The target is a NIPSNAP protein from the bacterium Epibacterium ulvae, possibly a single domain of it. The site spans a helical surface and the strands beside it, and the binder is a nanobody. All structures and binding effects described here come from computation, and none has been measured.

Target sequence: MILEIRTYRLQPSLRDEFLNFFTEVNAPALRAGGMRVSEPMTDLDEPDIVHWIRGFSSLADRDRIKDAFYDTDIWHNEIEPIVMPMIVEMTVKLVEGEMPQLFLASS

Starting nanobody: QVQLQESGGGLVQAGGSLRLSCAASGSTSSIKSMGWYRQAPGKQRELVAVIFKRGTYYADSVKGRFTISRDNAKNTVYLQMDSLRPEDTAVYYCNAVTYSDSLPHYWGQGTQVTVSS

Predicted complex (target, then binder):
Amino acid sequence: MILEIRTYRLQPSLRDEFLNFFTEVNAPALRAGGMRVSEPMTDLDEPDIVHWIRGFSSLADRDRIKDAFYDTDIWHNEIEPIVMPMIVEMTVKLVEGEMPQLFLASS
Amino acid sequence: QVQLQESGGGLVQAGGSLRLSCAASGSTSSIKSMGWYRQAPGKQRELVAVIFKRGTYYADSVKGRFTISRDNAKNTVYLQMDSLRPEDTAVYYCNAVTYSDSLPHYWGQGTQVTVSS
């Protein structure tokens, strides 16, 4: 399985707003788009940093599924204009491995 | 690979206007949004404005004074800066974001904006 380990630095004081929007809106949309998405994790040292994991069956599936999702009306109209301004910097580490059941959302 | 080149910075009196340009070249089809950040001496880089496919964002400190726009045919984003204040003095950096690679942010080298009282 291909995993993206994602780390976001947020604008100051937006962490709780980001986590709420991610959990209630962004992550459900990603999962409906065919992605395995972890619960979000907060950094213990940096109050404005959050982490999360996204999984794909292969590199080809990663490219196909991401391209399809980011062309949707829900992304462009309802998610992108809200979540992306909260994020100052994104780092993505691409790895091969398995996503433990503990990282998965119950739904 | 995306390359970004800013232009249009300079010296202006308070209350004046400037228009910044950022031309993108290279793999420009991978760009999902473009925007502007700024950094004043001794301060952290801060988000100024972003243009998405279907929306824009402005920092509260510039809302109503700055306008971001895009010419897709030229792969160029503009920042119209009106009613400039001395606190707008900074190096302005163009930024491009992609969602499909491991280096999702691309930066220009920056252009200086100086607003004199």

Numbering is sequential along each chain and follows no antibody scheme. At the start, the binder's CDR2 lies against the target's helical surface: F52 covers E80, P81, M84 and P85, Y57 rests on P85, and K53 and R54 flank H76, with R54 forming a salt bridge to D73. In CDR3, Y99 sits among the target's Y70, W75 and M84, while P104 and H105 reach the strand at M90. Each variant is built on the best design so far, the incumbent, and compared with it.

The first variant changes Y to M at position 57, and predicted affinity falls sharply. The binder's Y57 lies on the target's P85, and with methionine there is no reliable model of the complex. Aromatic rings stack well on proline, so a flexible chain may be a poor replacement. The starting design remains the incumbent.

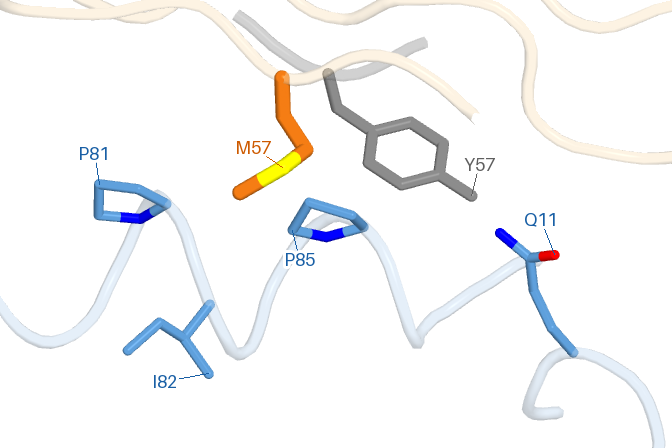
Y to M at position 57 near target P81 and P85, with the old side chain gray, the new one orange and target residues blue. The close-ups each come from a single predicted structure, whose polar contacts are dashed; a bond that most other predictions lack is treated as absent in the text.

Changing H to N at position 105, in CDR3, is predicted to strengthen binding. Histidine contacts the target's E89 and M90 and hydrogen bonds to the M90 backbone, whereas asparagine only grazes M90. However, the binder's V97 now meets M90 and its P104 meets T91, suggesting that the smaller residue lets the loop settle against the strand. This variant becomes the incumbent.

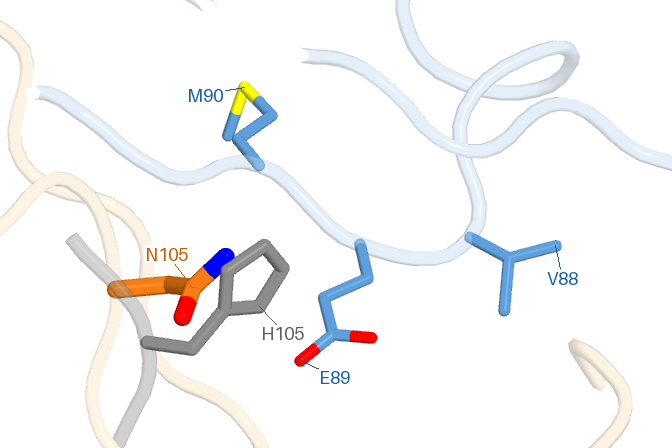
H to N at position 105, with target V88, E89 and M90.

With D to E at position 101 and S to L at position 102, the modelled interaction gets much weaker. The backbone hydrogen bond from the binder's D101 to target R62 fades to a marginal contact, L102 finds no lasting partner, and P104 leaves T91. The larger side chains may displace this part of CDR3. Neither is kept.

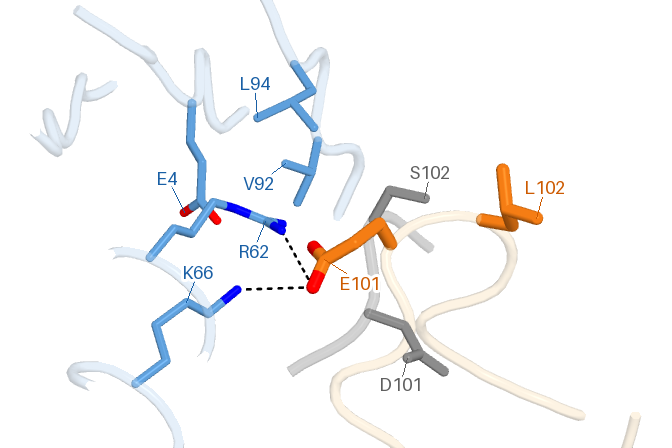
D to E at position 101 and S to L at position 102, with target E4, R62 and K66.

The next variant combines F to H at position 52, R to Y at position 54, Y to I at position 99 and N to M at position 105. It is far inferior by the score and is dropped, with no dependable pose. Isoleucine cannot reproduce the hydrogen bond from Y99 to target E80, and tyrosine cannot form a salt bridge with D73, but the blame cannot be divided.

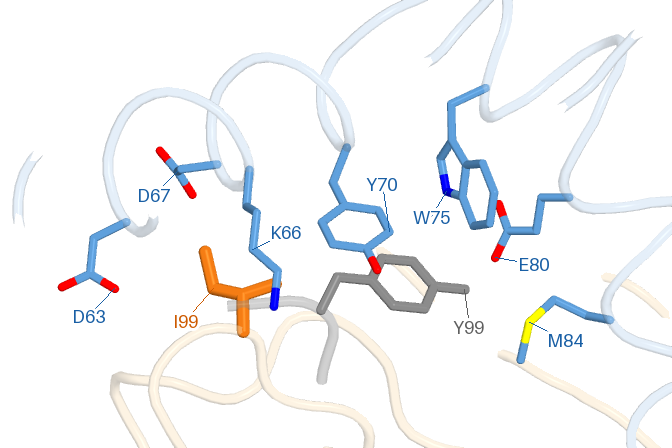
Y to I at position 99, with target Y70, W75 and E80.

Together, F to L at position 52, Y to L at position 57, Y to V at position 99 and S to P at position 100 are predicted to be very harmful. The placement of the binder becomes uncertain. Aliphatic groups replace the rings that cover the target's P85 and W75, and proline cannot donate the hydrogen bond that S100 makes to D67. The incumbent stays.

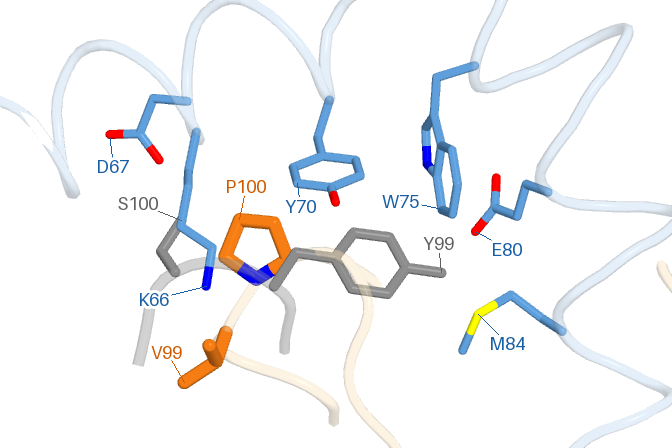
Y to V at position 99 and S to P at position 100, with target D67, W75 and E80.

Predicted affinity falls steeply with R to K at position 54, V to P at position 97, Y to L at position 99 and D to P at position 101. No credible pose emerges, and the set is discarded. Lysine preserves the charge facing target D73, but the Y99 ring is gone, and the prolines may distort CDR3 where it meets M90 and R62.

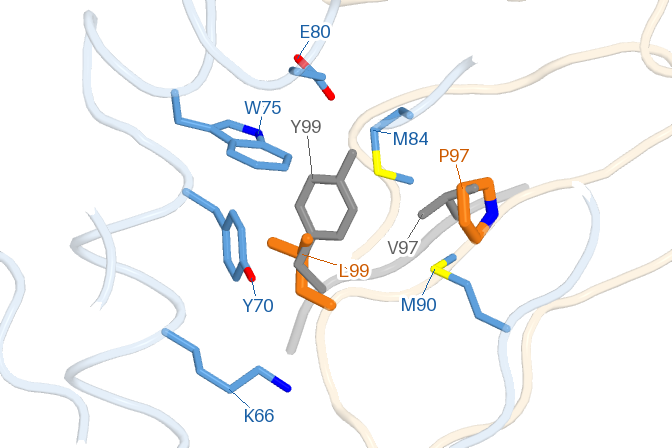
Y to L at position 99 and V to P at position 97, laid onto the earlier pose, with target W75, E80 and M90.

Another variant carries K to R at position 32, F to Y at position 52, R to L at position 54 and Y to V at position 57. It is predicted to weaken binding greatly and is not kept. The binder's K32, in CDR1, only brushes the target, so losing the D73 salt bridge and altering both rings over P85 seem likelier causes. Without a trustworthy pose, that remains an inference.

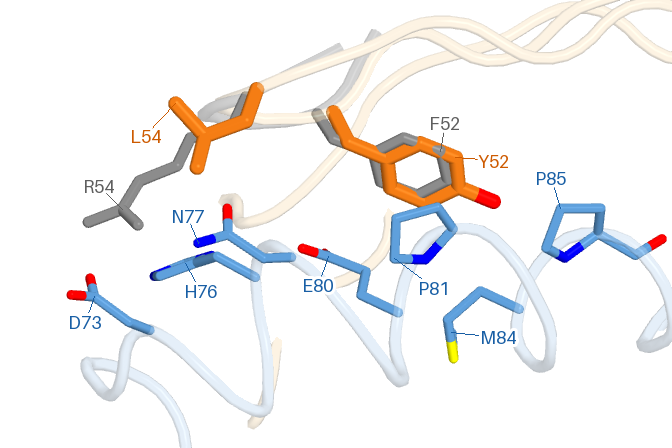
F to Y at position 52 and R to L at position 54, with target D73, H76, P81 and P85.

Pairing I to L at position 31 with R to K at position 54 makes the modelled interaction weaker. Position 31 has no stable contact either way. K54 keeps the target's D73 and H76 but lacks arginine's hydrogen bond to N77, and in CDR3, V97 loses M90 and P104 loses T91. Either substitution could be responsible, and the incumbent is unchanged.

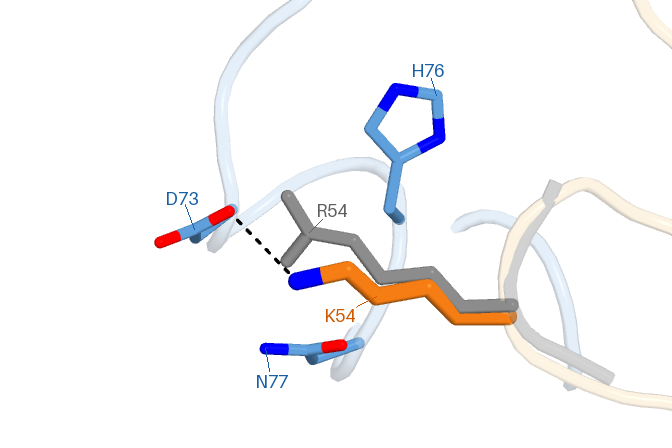
R to K at position 54, with target D73, H76 and N77.

The combination of F to Y at position 52, R to P at position 54, Y to R at position 99 and S to G at position 102 is much inferior by the score. It has no well-defined pose and is set aside. Proline removes the charge facing target D73, while arginine brings a charge to the position beside the Y70 and W75 rings. Both are plausible costs.

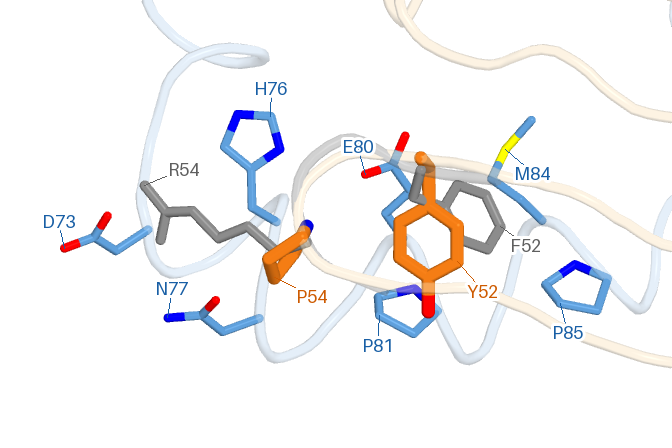
F to Y at position 52 and R to P at position 54, laid onto the earlier pose, with target D73, H76 and P85.

For R to L at position 54 with Y to N at position 57, predicted affinity drops a long way. L54 still touches the target's H76 but bonds to neither D73 nor N77. N57 still touches P85, though with a much smaller surface, and the binder's P104 leaves T91. Simply staying in contact appears insufficient, and the pair is rejected.

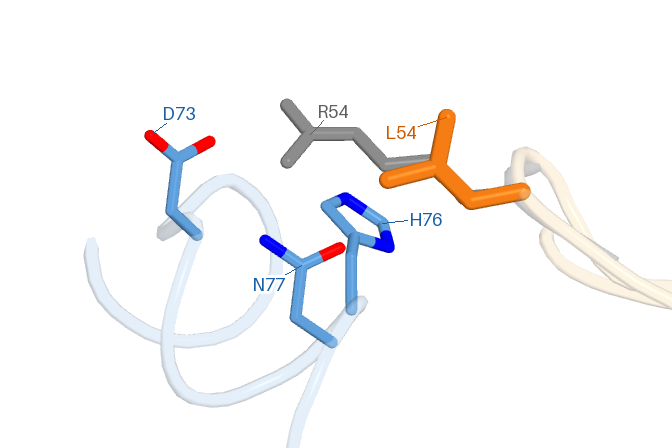
R to L at position 54, with target D73, H76 and N77.

Changing K to S at position 32, K to Y at position 53, Y to S at position 99 and P to R at position 104 is predicted to be very harmful. The complex cannot be modelled with confidence. Serine is probably too small to span the target's Y70, W75 and E80, and arginine replaces a compact ring lying along M90, T91 and V92. The incumbent holds.

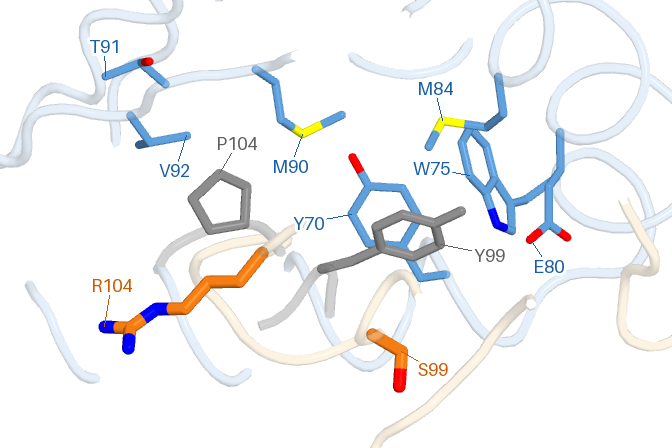
Y to S at position 99 and P to R at position 104, with target W75, E80, M90 and V92.

On its own, D to Q at position 101 is predicted to be harmless, with no clear gain. The hydrogen bond to target R62 comes from the binder's backbone and survives the substitution, which suggests that the charge matters little in this pose. D101 is retained.

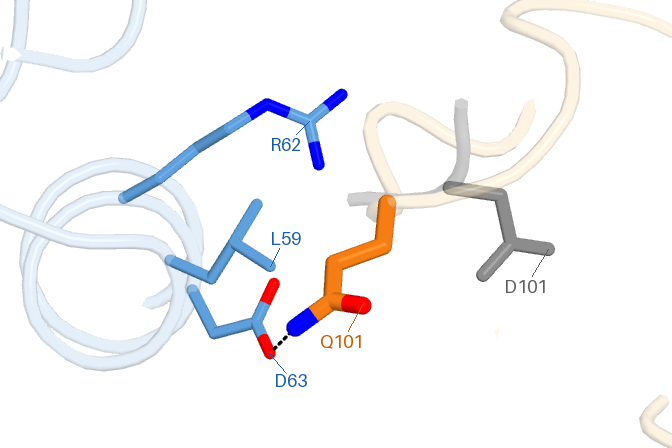
D to Q at position 101, with target L59, R62 and D63.

With K to R at position 53, predicted affinity is essentially unchanged. Arginine still lies against the target's H76 and adds a hydrogen bond to it, while the binder's P104 loses T91. The effects may offset each other, and K53 stays.

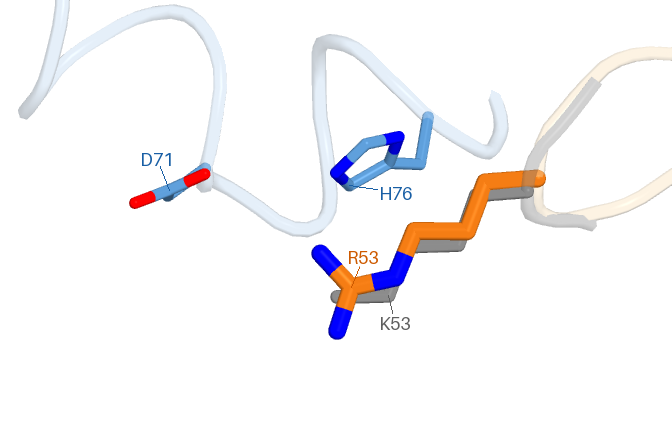
K to R at position 53, with target D71 and H76.

The modelled interaction gets weaker with F to Y at position 52, R to N at position 54, Y to F at position 99 and N to Y at position 105. The binder adopts a different pose. Y52 moves to the target's H76, N54 only skims D71, F99 lies on D67, and Y105 takes up M84 and M90. Losing the bonds to D73 and E80 may release the original arrangement. None of these is carried forward.

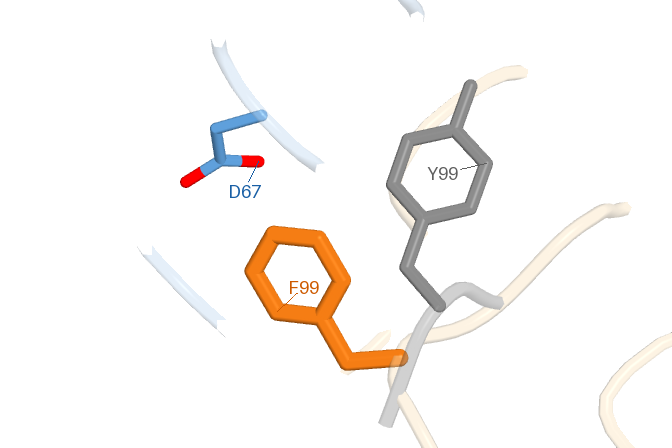
Y to F at position 99 beside target D67, with the old binder laid onto the new pose.

A variant with G to A at position 55 and T to S at position 98 is superior by the score. Glycine has no lasting contact, whereas the methyl group of A55 reaches the target's P81, extending the nonpolar contact of CDR2. Position 98 has no persistent partner before or after. Alanine is the more visible explanation, although the two are not tested separately. Both enter the incumbent.

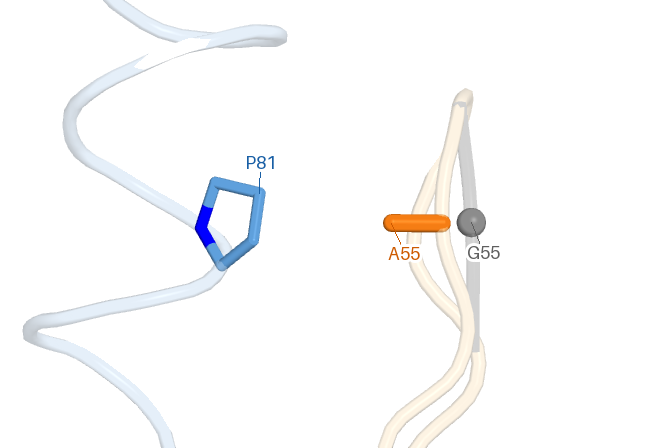
G to A at position 55, with target P81.

Next come F to L at position 52, R to Q at position 54, Y to E at position 57 and N to W at position 105, which are predicted to weaken binding. L52 keeps the target's E80 and P81 but loses M84 and P85, Q54 retains only H76, and E57 puts a charge against P85. W105 spreads over M84, I87, V88 and M90, replacing a hydrogen bond that N105 makes to the M90 backbone in this incumbent. The binder's K32 gains a salt bridge to D71 and V97 reaches M84, but the gains apparently fail to offset the CDR2 losses. The variant is dropped.

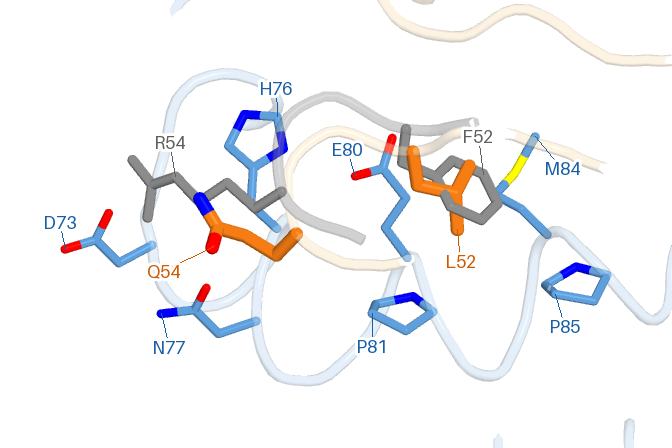
F to L at position 52 and R to Q at position 54, with target D73, H76, M84 and P85.

With R to K at position 54, V to A at position 97, P to I at position 104 and N to H at position 105, predicted affinity rises. The pose shifts. K54 holds the target's D73 and H76 without N77, A97 and I104 have no stable contacts, and the restored H105 hydrogen bonds to the V88 backbone. The binder's Y99 now reaches M90, and S100 takes over its backbone hydrogen bond to K66. D101 forms salt bridges with R62 and K66, despite approaching the like-charged E4, while framework Y37 leaves I87 and V88. The benefit may lie in this reseating of CDR3, and no single substitution can be credited. This becomes the incumbent.

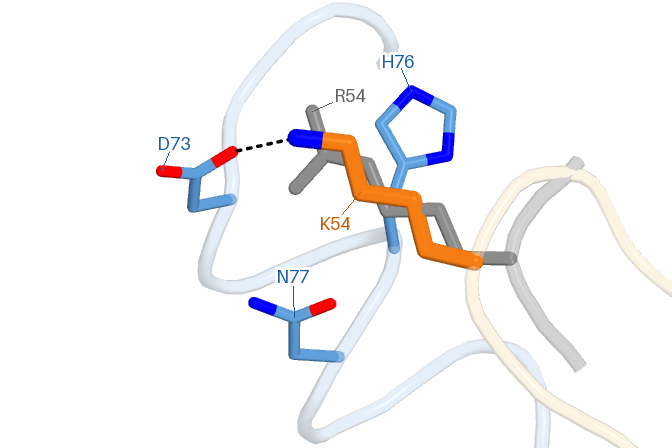
R to K at position 54, with target D73, H76 and N77.

Changing D to W at position 101 makes the modelled interaction far weaker, and no reliable pose remains. In the shifted pose, the aspartate pairs with the target's R62 and K66. Tryptophan removes that charge and adds considerable bulk, and either could explain the loss. D101 stays.

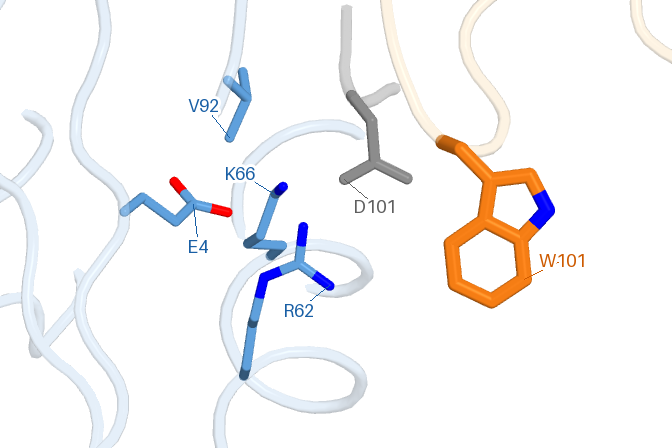
D to W at position 101, laid onto the earlier pose, with target E4, R62 and K66.

The best design overall is the incumbent carrying K54, A55, A97, S98 and I104, with position 105 back at its original histidine. Its predicted binding is far stronger than that of the starting design, and its interface is modelled with confidence.

Final nanobody: QVQLQESGGGLVQAGGSLRLSCAASGSTSSIKSMGWYRQAPGKQRELVAVIFKKATYYADSVKGRFTISRDNAKNTVYLQMDSLRPEDTAVYYCNAASYSDSLIHYWGQGTQVTVSS

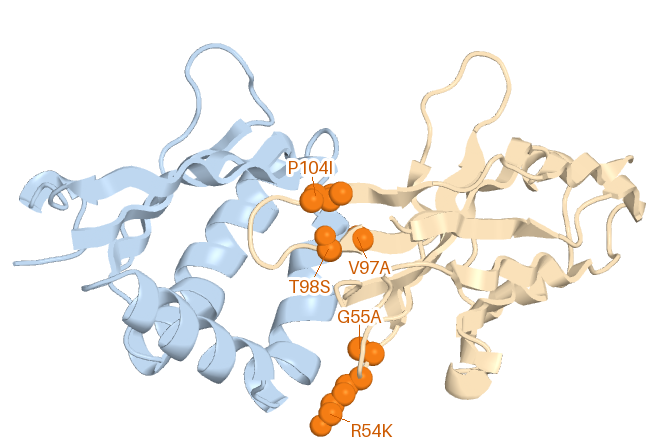
The final complex, with the target pale blue, the binder pale orange and side chains that differ from the start as orange spheres.

Against this target, the predictions favor nonpolar cover for P81, M84 and P85, supplied by the binder's F52 and Y57 and supplemented by a small A55. They favor a positive residue at position 54 facing target D73, with lysine or arginine at position 53 beside H76. In CDR3 they favor tyrosine at position 99, bonding to E80 and lying on M84 and M90, and, in the final pose, aspartate at position 101 between R62 and K66. The rest of that loop follows the target's strand, with S102, L103 and H105 hydrogen bonding to the backbone of V92, M90 and V88.

The clearest things to avoid are methionine in place of Y57 and tryptophan in place of D101, each predicted to be very harmful alone. Every variant that replaces F52 or Y99, or removes the charge at position 54, also has lower predicted affinity, though always alongside other substitutions.